Antibody variants against a Spo0A C-terminal domain protein

The target is a sporulation initiation factor Spo0A C-terminal domain-containing protein from Lachnospiraceae.

Target, whose residues carry no prefix: MTLEEVLMEVHYLKSYKGYPCLVSCVKRVVEDETRLCEIRKRVYLPVAEEQGIKLQNLEKNLRTVRDVFQMRGGIKMLEKHLGGKHEFFIYPRELIEALADCITNE

Starting antibody Fv, with heavy (H:) and light (L:) chains each numbered sequentially: VH: QVQLVESGPEMRKPGESLKISCKTSGYTFTDYWIAWVRQLPGKGLQWMGIINPNDGKTRYHPSVQGHVTMSTDSSLTTAYLQWSSLKASDTGIYYCARNQLRGSSISILGSWGQGTLVTVSS VL: DIQLTQSPDSLAVSLGERATINCKSSQSLLLKSVDLQALAWYQHKSGQPPKLLFFWASRRASGVSDRFSGSGSGTDFTLTIDNLQAEDVALYYCQHFLRSPSNFGQGTKLEIK

This is the structural model for those sequences.
């Protein structure tokens, strides 16, 4: 399942501020999953710089993406695709990790 | 500290069965897919397939589909490659390798066994 | 199936010089969702298992010298070894991982001139 397909299933539009933020974060985790261990330093800061926004604004955008994703049935959709059970996401990094797993499996 | 230790060299005749093993350690066995890669005489590396130890899902290269079987035993943290009927053309070195990415079927091979020499001749 | 063709099949390079190995795929290796190139490089020395050098075309694996670099996109990829050392004598393989089967290239033999 592509990242675009996942986001379309929850009606998360490309025009939303969080879309490019999320995509860039997922890309960096797909490149190197160990970045999850220091996610603010190794993912969020570089993405904020790339997007031309402050770190606190990036993190706000990611929290909004997490909330919209959960509100629109995203957790159930991921369980169906990946198997297993997913609890609601407390932190945006949990969404980012789940999406990276989703797009790196056949 | 991730380690894959393969079983020793094997000699067989055509038509015989064989099962070789790949004992893993230093990581959670079910978190990573295991690939098998062979090198036939005078040839380069050939990707044979990949198996998910968590659920037993497999992907085979078409050229070996139906000829070999991959399996795992989670209690022994061991992956296996087996033939029910060997051919002389199966002679070669067989490597197991662990996927680089956790929980991913994308075949990036970061950790390797030492290789098992399989010789099949009359 | 995606096929990979390496060039040259073998090359000899003087110590301290640059070695360049090319890999061409029959199809684009772009994973569009994340704009990443599904290409890896391996070193295979006699008597040892293969060693991962690069993945995502340019991501250096742990323990790989900075004299090595990987580059390319789409269908054309390059492994470069600067300041060639004697220990770099090996076979080198590209491999795609866009989808199964994850084929290797035919290999390139690198020797000291």
């Amino acid at each position: 399942m592509t990242l675009e397909e996942v986001l379309m299933e929850v009606h998360y539009l490309k025009s939303y501020k969080g879309y490019p933020c999320l995509v860039s974060c997922v890309k960096r985790v797909v490149e190197d999953e160990t970045r999850l261990c220091e996610i603010r330093k190794r993912v969020y800061l570089p993405v904020a710089e790339e997007q031309g926004i402050k770190l606190q604004n990036l993190e706000k955008n990611l929290r909004t993406v997490r909330d919209v994703f959960q509100m629109r049935g995203g957790i159930k959709m991921l369980e169906k695709h990946l198997g297993g059970k997913h609890e609601f996401f407390i932190y945006p990094r949990e969404l980012i990790e789940a999406l990276a797993d989703c797009i790196t499996n056949e | 500290q991730v380690q894959l230790v393969e079983s020793g060299p094997e000699m067989r005749k055509p038509g015989e069965s064989l099962k070789i093993s790949c004992k893993t350690s230093g990581y959670t066995f079910t978190d990573y897919w295991i690939a098998w890669v062979r090198q036939l005489p005078g040839k380069g590396l050939q990707w044979m397939g990949i198996i998910n130890p968590n659920d037993g899902k497999t992907r085979y290269h078409p050229s070996v589909q139906g000829h070999v079987t991959m399996s795992t035993d989670s209690s022994l943290t061991t992956a296996y490659l087996q033939w029910s009927s060997l051919k002389a053309s199966d002679t070669g070195i067989y490597y197991c390798a662990r996927n680089q990415l956790r929980g991913s079927s994308i075949s990036i091979l970061g950790s390797w066994g030492q290789g098992t020499l399989v010789t099949v001749s009359s | 199936d995606i096929q990979l063709t390496q060039s040259p099949d073998s090359l000899a390079v003087s110590l301290g010089e640059r070695a360049t190995i090319n890999c061409k795929s029959s199809q684009s290796l772009l994973l569009k969702s994340v704009d990443l190139q599904a290409l890896a490089w391996y070193q295979h020395k006699s008597g040892q298992p293969p060693k991962l050098l690069f993945f995502w075309a340019s991501r250096r694996a742990s323990g790989v010298s900075d004299r090595f670099s990987g580059s390319g996109s789409g269908t054309d990829f390059t492994l470069t070894i600067d300041n060639l050392q004697a220990e770099d004598v090996a076979l080198y393989y590209c491999q795609h991982f866009l989808r199964s089967p994850s084929n290797f290239g035919q290999g390139t033999k690198l020797e000291i001139k």

All structures and outcomes here are computed, with no laboratory measurement behind them.

Q: Rate H:Ser105→Glu with L:Ser33→Tyr as positive, negative or null for predicted affinity.

A: Strongly negative. In CDR-H3, H:Ser105 hydrogen-bonds with the target's last residues, Asn105 and Glu106. In CDR-L1, L:Ser33 rests on Leu3 and bonds to its backbone. The variant cannot be placed reliably; charge repulsion from Glu106 or crowding by tyrosine could be responsible. The starting design remains the incumbent, the best so far.

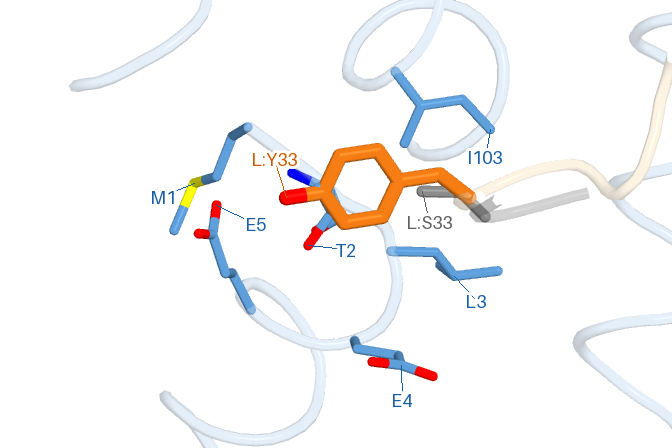
L:Ser33→Tyr near Leu3 and Ile103, laid onto the incumbent's pose, with the old side chain gray, the new orange and target residues blue. Here and below, any dashes link polar atoms that lie close in one sampled model; only those that persist from model to model count as bonds in the text.

Q: Would H:Arg59→His with L:Trp56→His change predicted binding?

A: Yes, it is much weaker. H:Arg59 in CDR-H2 forms a salt bridge with Glu106, while L:Trp56 in CDR-L2 covers Val30 and Glu31 and bonds to Val30's backbone. No dependable pose emerges. Histidine, shorter and mostly neutral, probably replaces neither well.

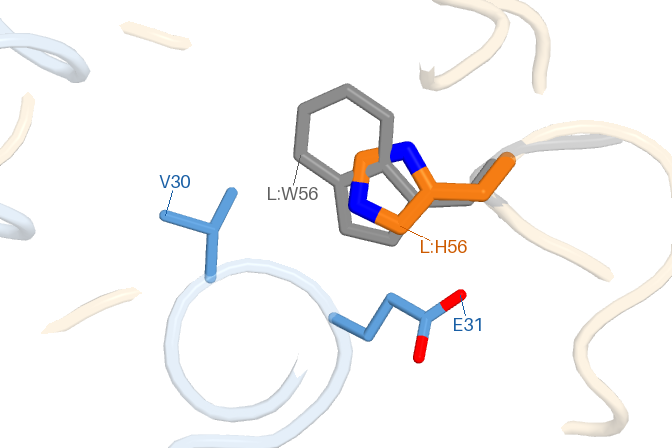
L:Trp56→His beside Val30 and Glu31, overlaid on the incumbent's pose.

Q: Should I expect H:Ile106→Ser with L:Ser100→His to boost binding?

A: No, expect a decline. H:Ile106 lies against Thr104, and L:Ser100 in CDR-L3 hydrogen-bonds to Glu106. The new arrangement is uncertain, but losing either the nonpolar packing or the small hydroxyl could explain it.

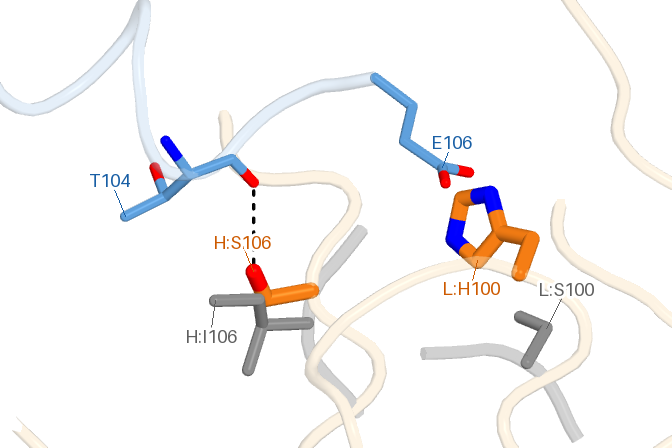
L:Ser100→His and H:Ile106→Ser with Thr104 and Glu106.

Q: Would the L:Leu36→His, L:Arg59→Gly variant be predicted to bind less well than the incumbent?

A: Yes, far less well. L:Leu36 sits on the helix bearing Lys27, Val30 and Glu31, and L:Arg59 pairs with Asp32 just beyond it. With no trustworthy pose, the cause is unclear, though glycine cannot keep the salt bridge and histidine is more polar than leucine.

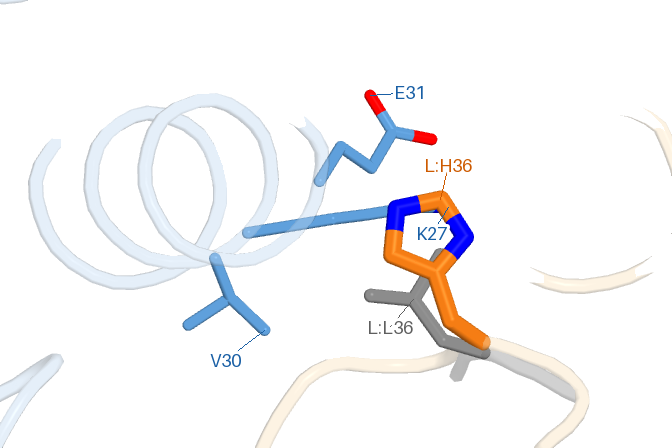
L:Leu36→His near Lys27, Val30 and Glu31, overlaid on the incumbent's pose.

Q: Is H:Ser105→Arg with L:Leu36→Ile positive, negative or null for predicted affinity?

A: Strongly negative, with no settled pose. Arginine might seem to complement Glu106, yet serine's close bonding to the target's tail may leave no room for it. Isoleucine's earlier branching could also disturb the fit against Val30.

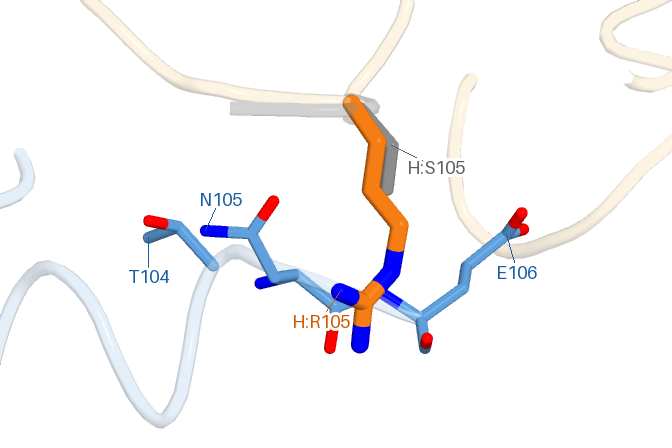
H:Ser105→Arg near Thr104, Asn105 and Glu106, overlaid on the incumbent's pose.

Q: Would H:Tyr32→Ile with H:Arg102→His make the antibody bind any differently?

A: Yes, more weakly in the prediction. H:Tyr32 in CDR-H1 only grazes Glu33, to which H:Arg102 bonds through its backbone. The variant's placement is unresolved, and these contacts explain little, although positive charge near Glu33 may matter.

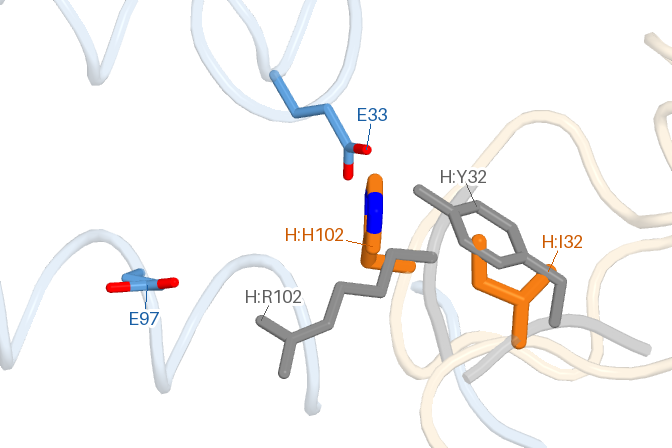
H:Arg102→His and H:Tyr32→Ile with Glu33 and Glu97.

Q: Should I expect a boost from L:Leu36→Trp with L:Arg99→Tyr?

A: No, expect a steep decline. Tryptophan may be too bulky for leucine's place on the helix, and tyrosine removes a positive charge from the fringe of Glu106. No credible pose is available to distinguish these possibilities.

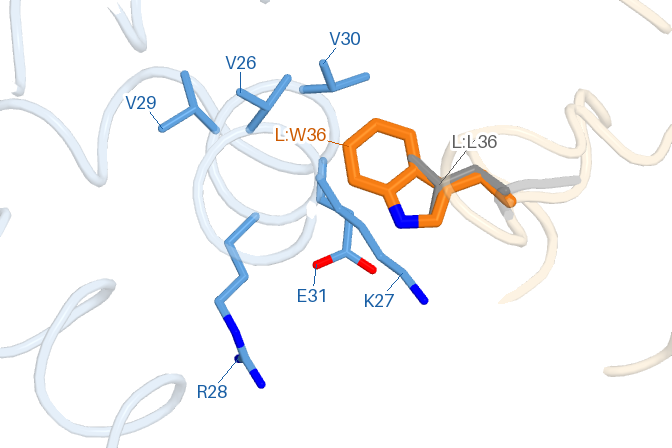
L:Leu36→Trp near Lys27, Val30 and Glu31, overlaid on the incumbent's pose.

Q: Would the H:Trp33→Tyr, H:Ile106→Leu variant bind less well?

A: No, it is predicted to bind better and becomes the incumbent. Tyrosine brushes Asn105 as tryptophan did, and leucine takes over the packing against Thr104. A subtly better fit is plausible, but the contacts do not explain the gain.

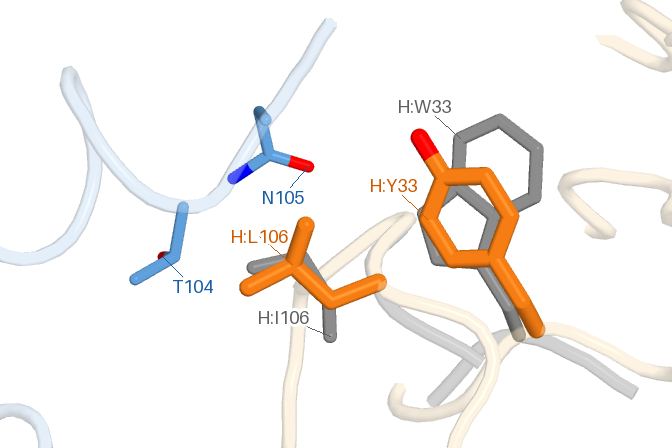
H:Ile106→Leu and H:Trp33→Tyr with Thr104 and Asn105.

Q: How does H:Tyr33→Asn with L:Ser33→Ala rate for predicted affinity?

A: Strongly negative, and the pose becomes doubtful. Asparagine may fall short of Asn105. Alanine should fit where L:Ser33 touches Leu3 and now Ile103, but it lacks the hydroxyl that bonds to Leu3's backbone.

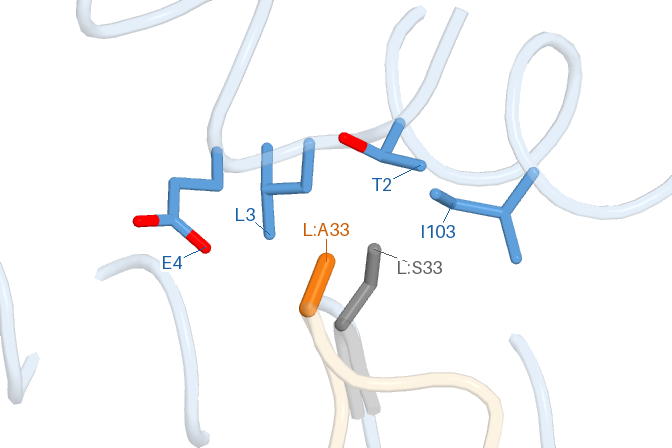
L:Ser33→Ala with Leu3 and Ile103.

Q: Would H:Ser105→Gln with L:Arg59→Asn alter predicted binding?

A: Yes, it is much weaker, with no reliable placement. L:Arg59 bonds to Glu31's backbone and pairs with Asp32, which may outweigh repulsion from nearby Arg35 and Arg42. Acidic, basic and neutral replacements for H:Ser105 have now all accompanied losses, suggesting a size limit, though none is tested alone.

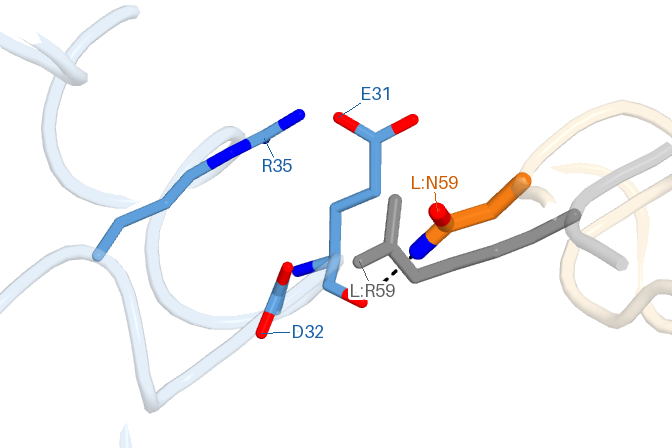
L:Arg59→Asn with Glu31, Asp32 and Arg35.

Q: Should I expect H:Arg59→Tyr with H:Ser104→Glu to strengthen binding?

A: No, expect a large decline. Tyrosine cannot keep the salt bridge to Glu106. Glutamate replaces a small hydroxyl bonded to Thr104's backbone and may bring negative charge near Asp101. The pose is too uncertain to confirm either explanation.

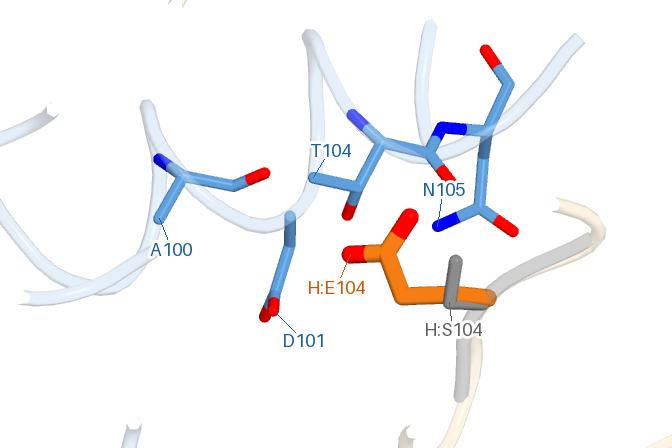
H:Ser104→Glu near Asp101 and Thr104, overlaid on the incumbent's pose.

Q: Would the L:Ser33→Ile, L:Ser100→His variant be expected to bind less well?

A: Yes, far less well, and it finds no convincing position. Both serine hydroxyls disappear, one serving Leu3's backbone and the other Glu106. Isoleucine might suit the nonpolar Leu3 and Ile103, but it cannot supply serine's hydrogen bond.

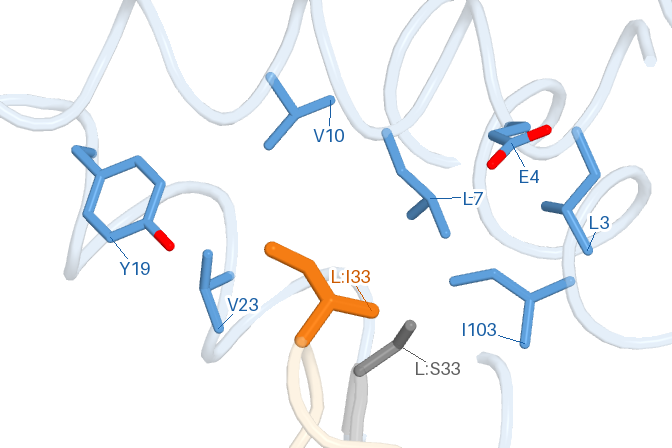
L:Ser33→Ile with Leu3, Val23 and Ile103.

Q: Rate H:Gln100→Arg with H:Ser104→Thr for predicted affinity.

A: Positive, making this the incumbent. Threonine preserves the bond to Thr104's backbone, while neither residue at H:100 touches the target consistently. Elsewhere, H:Tyr33 gains a hydrogen bond to Asn105 and L:Trp56 loses its bond to Val30. The effect may be indirect, through loop shape or charge.

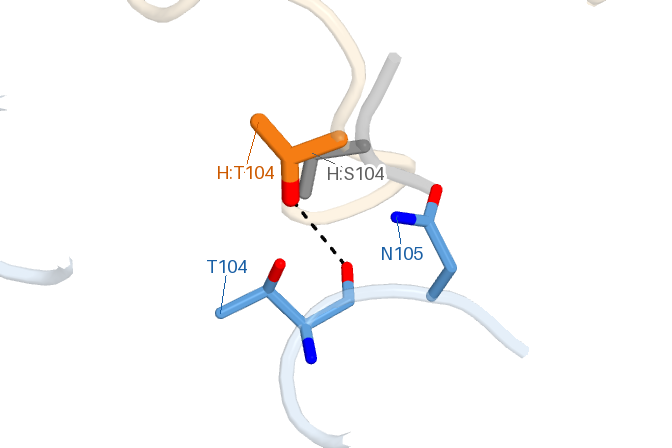
H:Ser104→Thr with Thr104 and Asn105.

Q: Would H:Leu101→Arg with H:Gly103→Asn shift predicted binding?

A: Yes, it is stronger, and both mutations carry forward. Leucine only skimmed Val30, Glu31 and Glu33, whereas arginine forms a salt bridge with Glu33 and bonds to the backbones of Val29 and Val30. H:Asn103 keeps glycine's backbone bond to Asn105. L:Trp56 regains its hydrogen bond, while H:Arg102 loses its own. Arginine's reach and charge look the likelier cause, although they are not isolated.

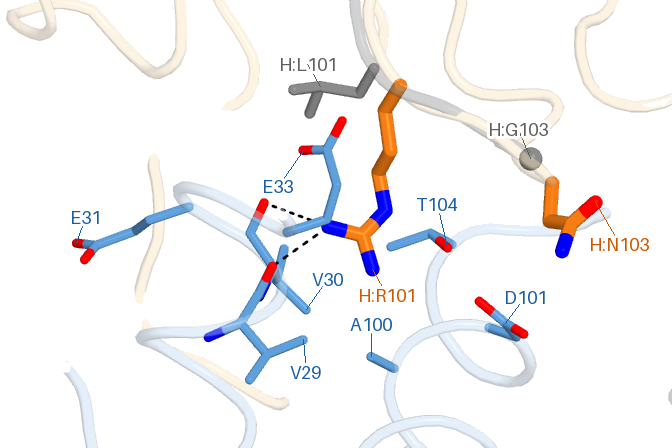
H:Leu101→Arg and H:Gly103→Asn with Val29, Val30, Glu33 and Thr104.

Q: Should I expect H:Tyr33→Ser with H:Arg101→Ser to improve binding?

A: No, expect a sharp decline. H:Ser33 no longer holds Asn105, and H:Ser101 merely grazes Glu33, without arginine's salt bridge or bonds to the target backbone. The links from H:Arg59 to Glu106 and H:Asn103 to Asn105 also vanish, despite a new bond from H:Asn103 to Thr104. Both serines seem too short.

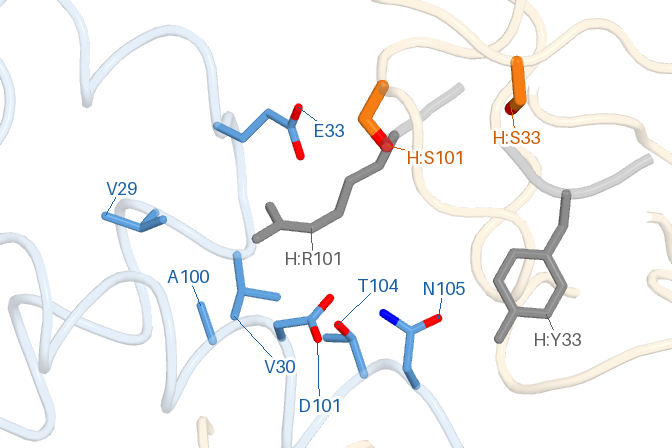
H:Arg101→Ser and H:Tyr33→Ser with Val29, Val30, Glu33 and Asn105.

Q: Would the H:Thr104→Ser, L:Arg99→Lys variant bind less well than the incumbent?

A: No, it is predicted to bind better, and both mutations are kept. Serine gives up threonine's packing but retains the bond to Thr104's backbone, and lysine stays at the edge of Glu106. H:Arg101 now packs against Val30 and Thr104, and H:Arg102 recovers its bond to Glu33. Losing the methyl group may let the loop settle, though lysine could also contribute.

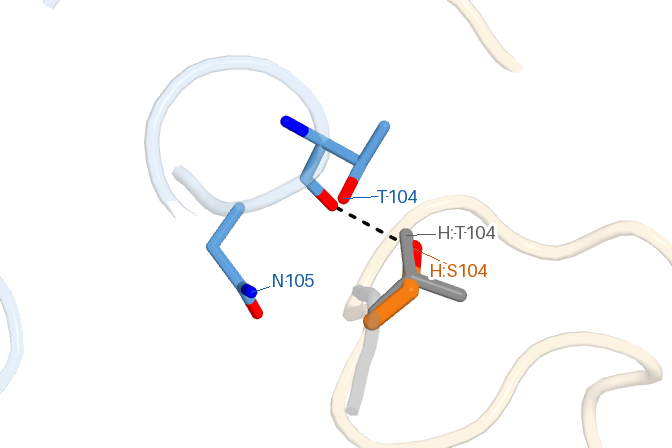
H:Thr104→Ser with Thr104 and Asn105.

This variant is the best overall, with a confidently modelled interface and much stronger predicted binding than the start. It carries H:Trp33→Tyr, H:Gln100→Arg, H:Leu101→Arg, H:Gly103→Asn, H:Ile106→Leu and L:Arg99→Lys.

Final sequence: VH: QVQLVESGPEMRKPGESLKISCKTSGYTFTDYYIAWVRQLPGKGLQWMGIINPNDGKTRYHPSVQGHVTMSTDSSLTTAYLQWSSLKASDTGIYYCARNRRRNSSLSILGSWGQGTLVTVSS VL: DIQLTQSPDSLAVSLGERATINCKSSQSLLLKSVDLQALAWYQHKSGQPPKLLFFWASRRASGVSDRFSGSGSGTDFTLTIDNLQAEDVALYYCQHFLKSPSNFGQGTKLEIK

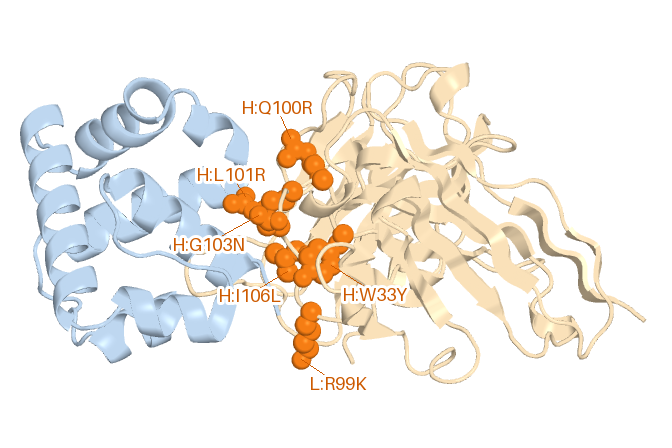
The final complex, with the target pale blue, the binder pale orange and side chains that differ from the start as orange spheres.

The predictions favor a binder that holds both the Val26 to Glu33 stretch and the target's tail. They favor arginine at H:101, L:59 and H:59, facing Glu33, Asp32 and Glu106 respectively. The helix around Val30 suits the nonpolar L:Val34, L:Leu36 and L:Trp56, while Thr104 suits leucine at H:106 and Asn105 suits tyrosine at H:33. Small hydroxyls are favored for close hydrogen bonds: serine at L:33 for Leu3, serine or threonine at H:104 for Thr104, and serine at H:105 and L:100 for Glu106.

The predictions disfavor long or bulky replacements for those serines, acidic residues facing the tail, reshaping L:Leu36 and removing the salt-bridging arginines. Because every variant changes two residues, each single-position preference remains an inference.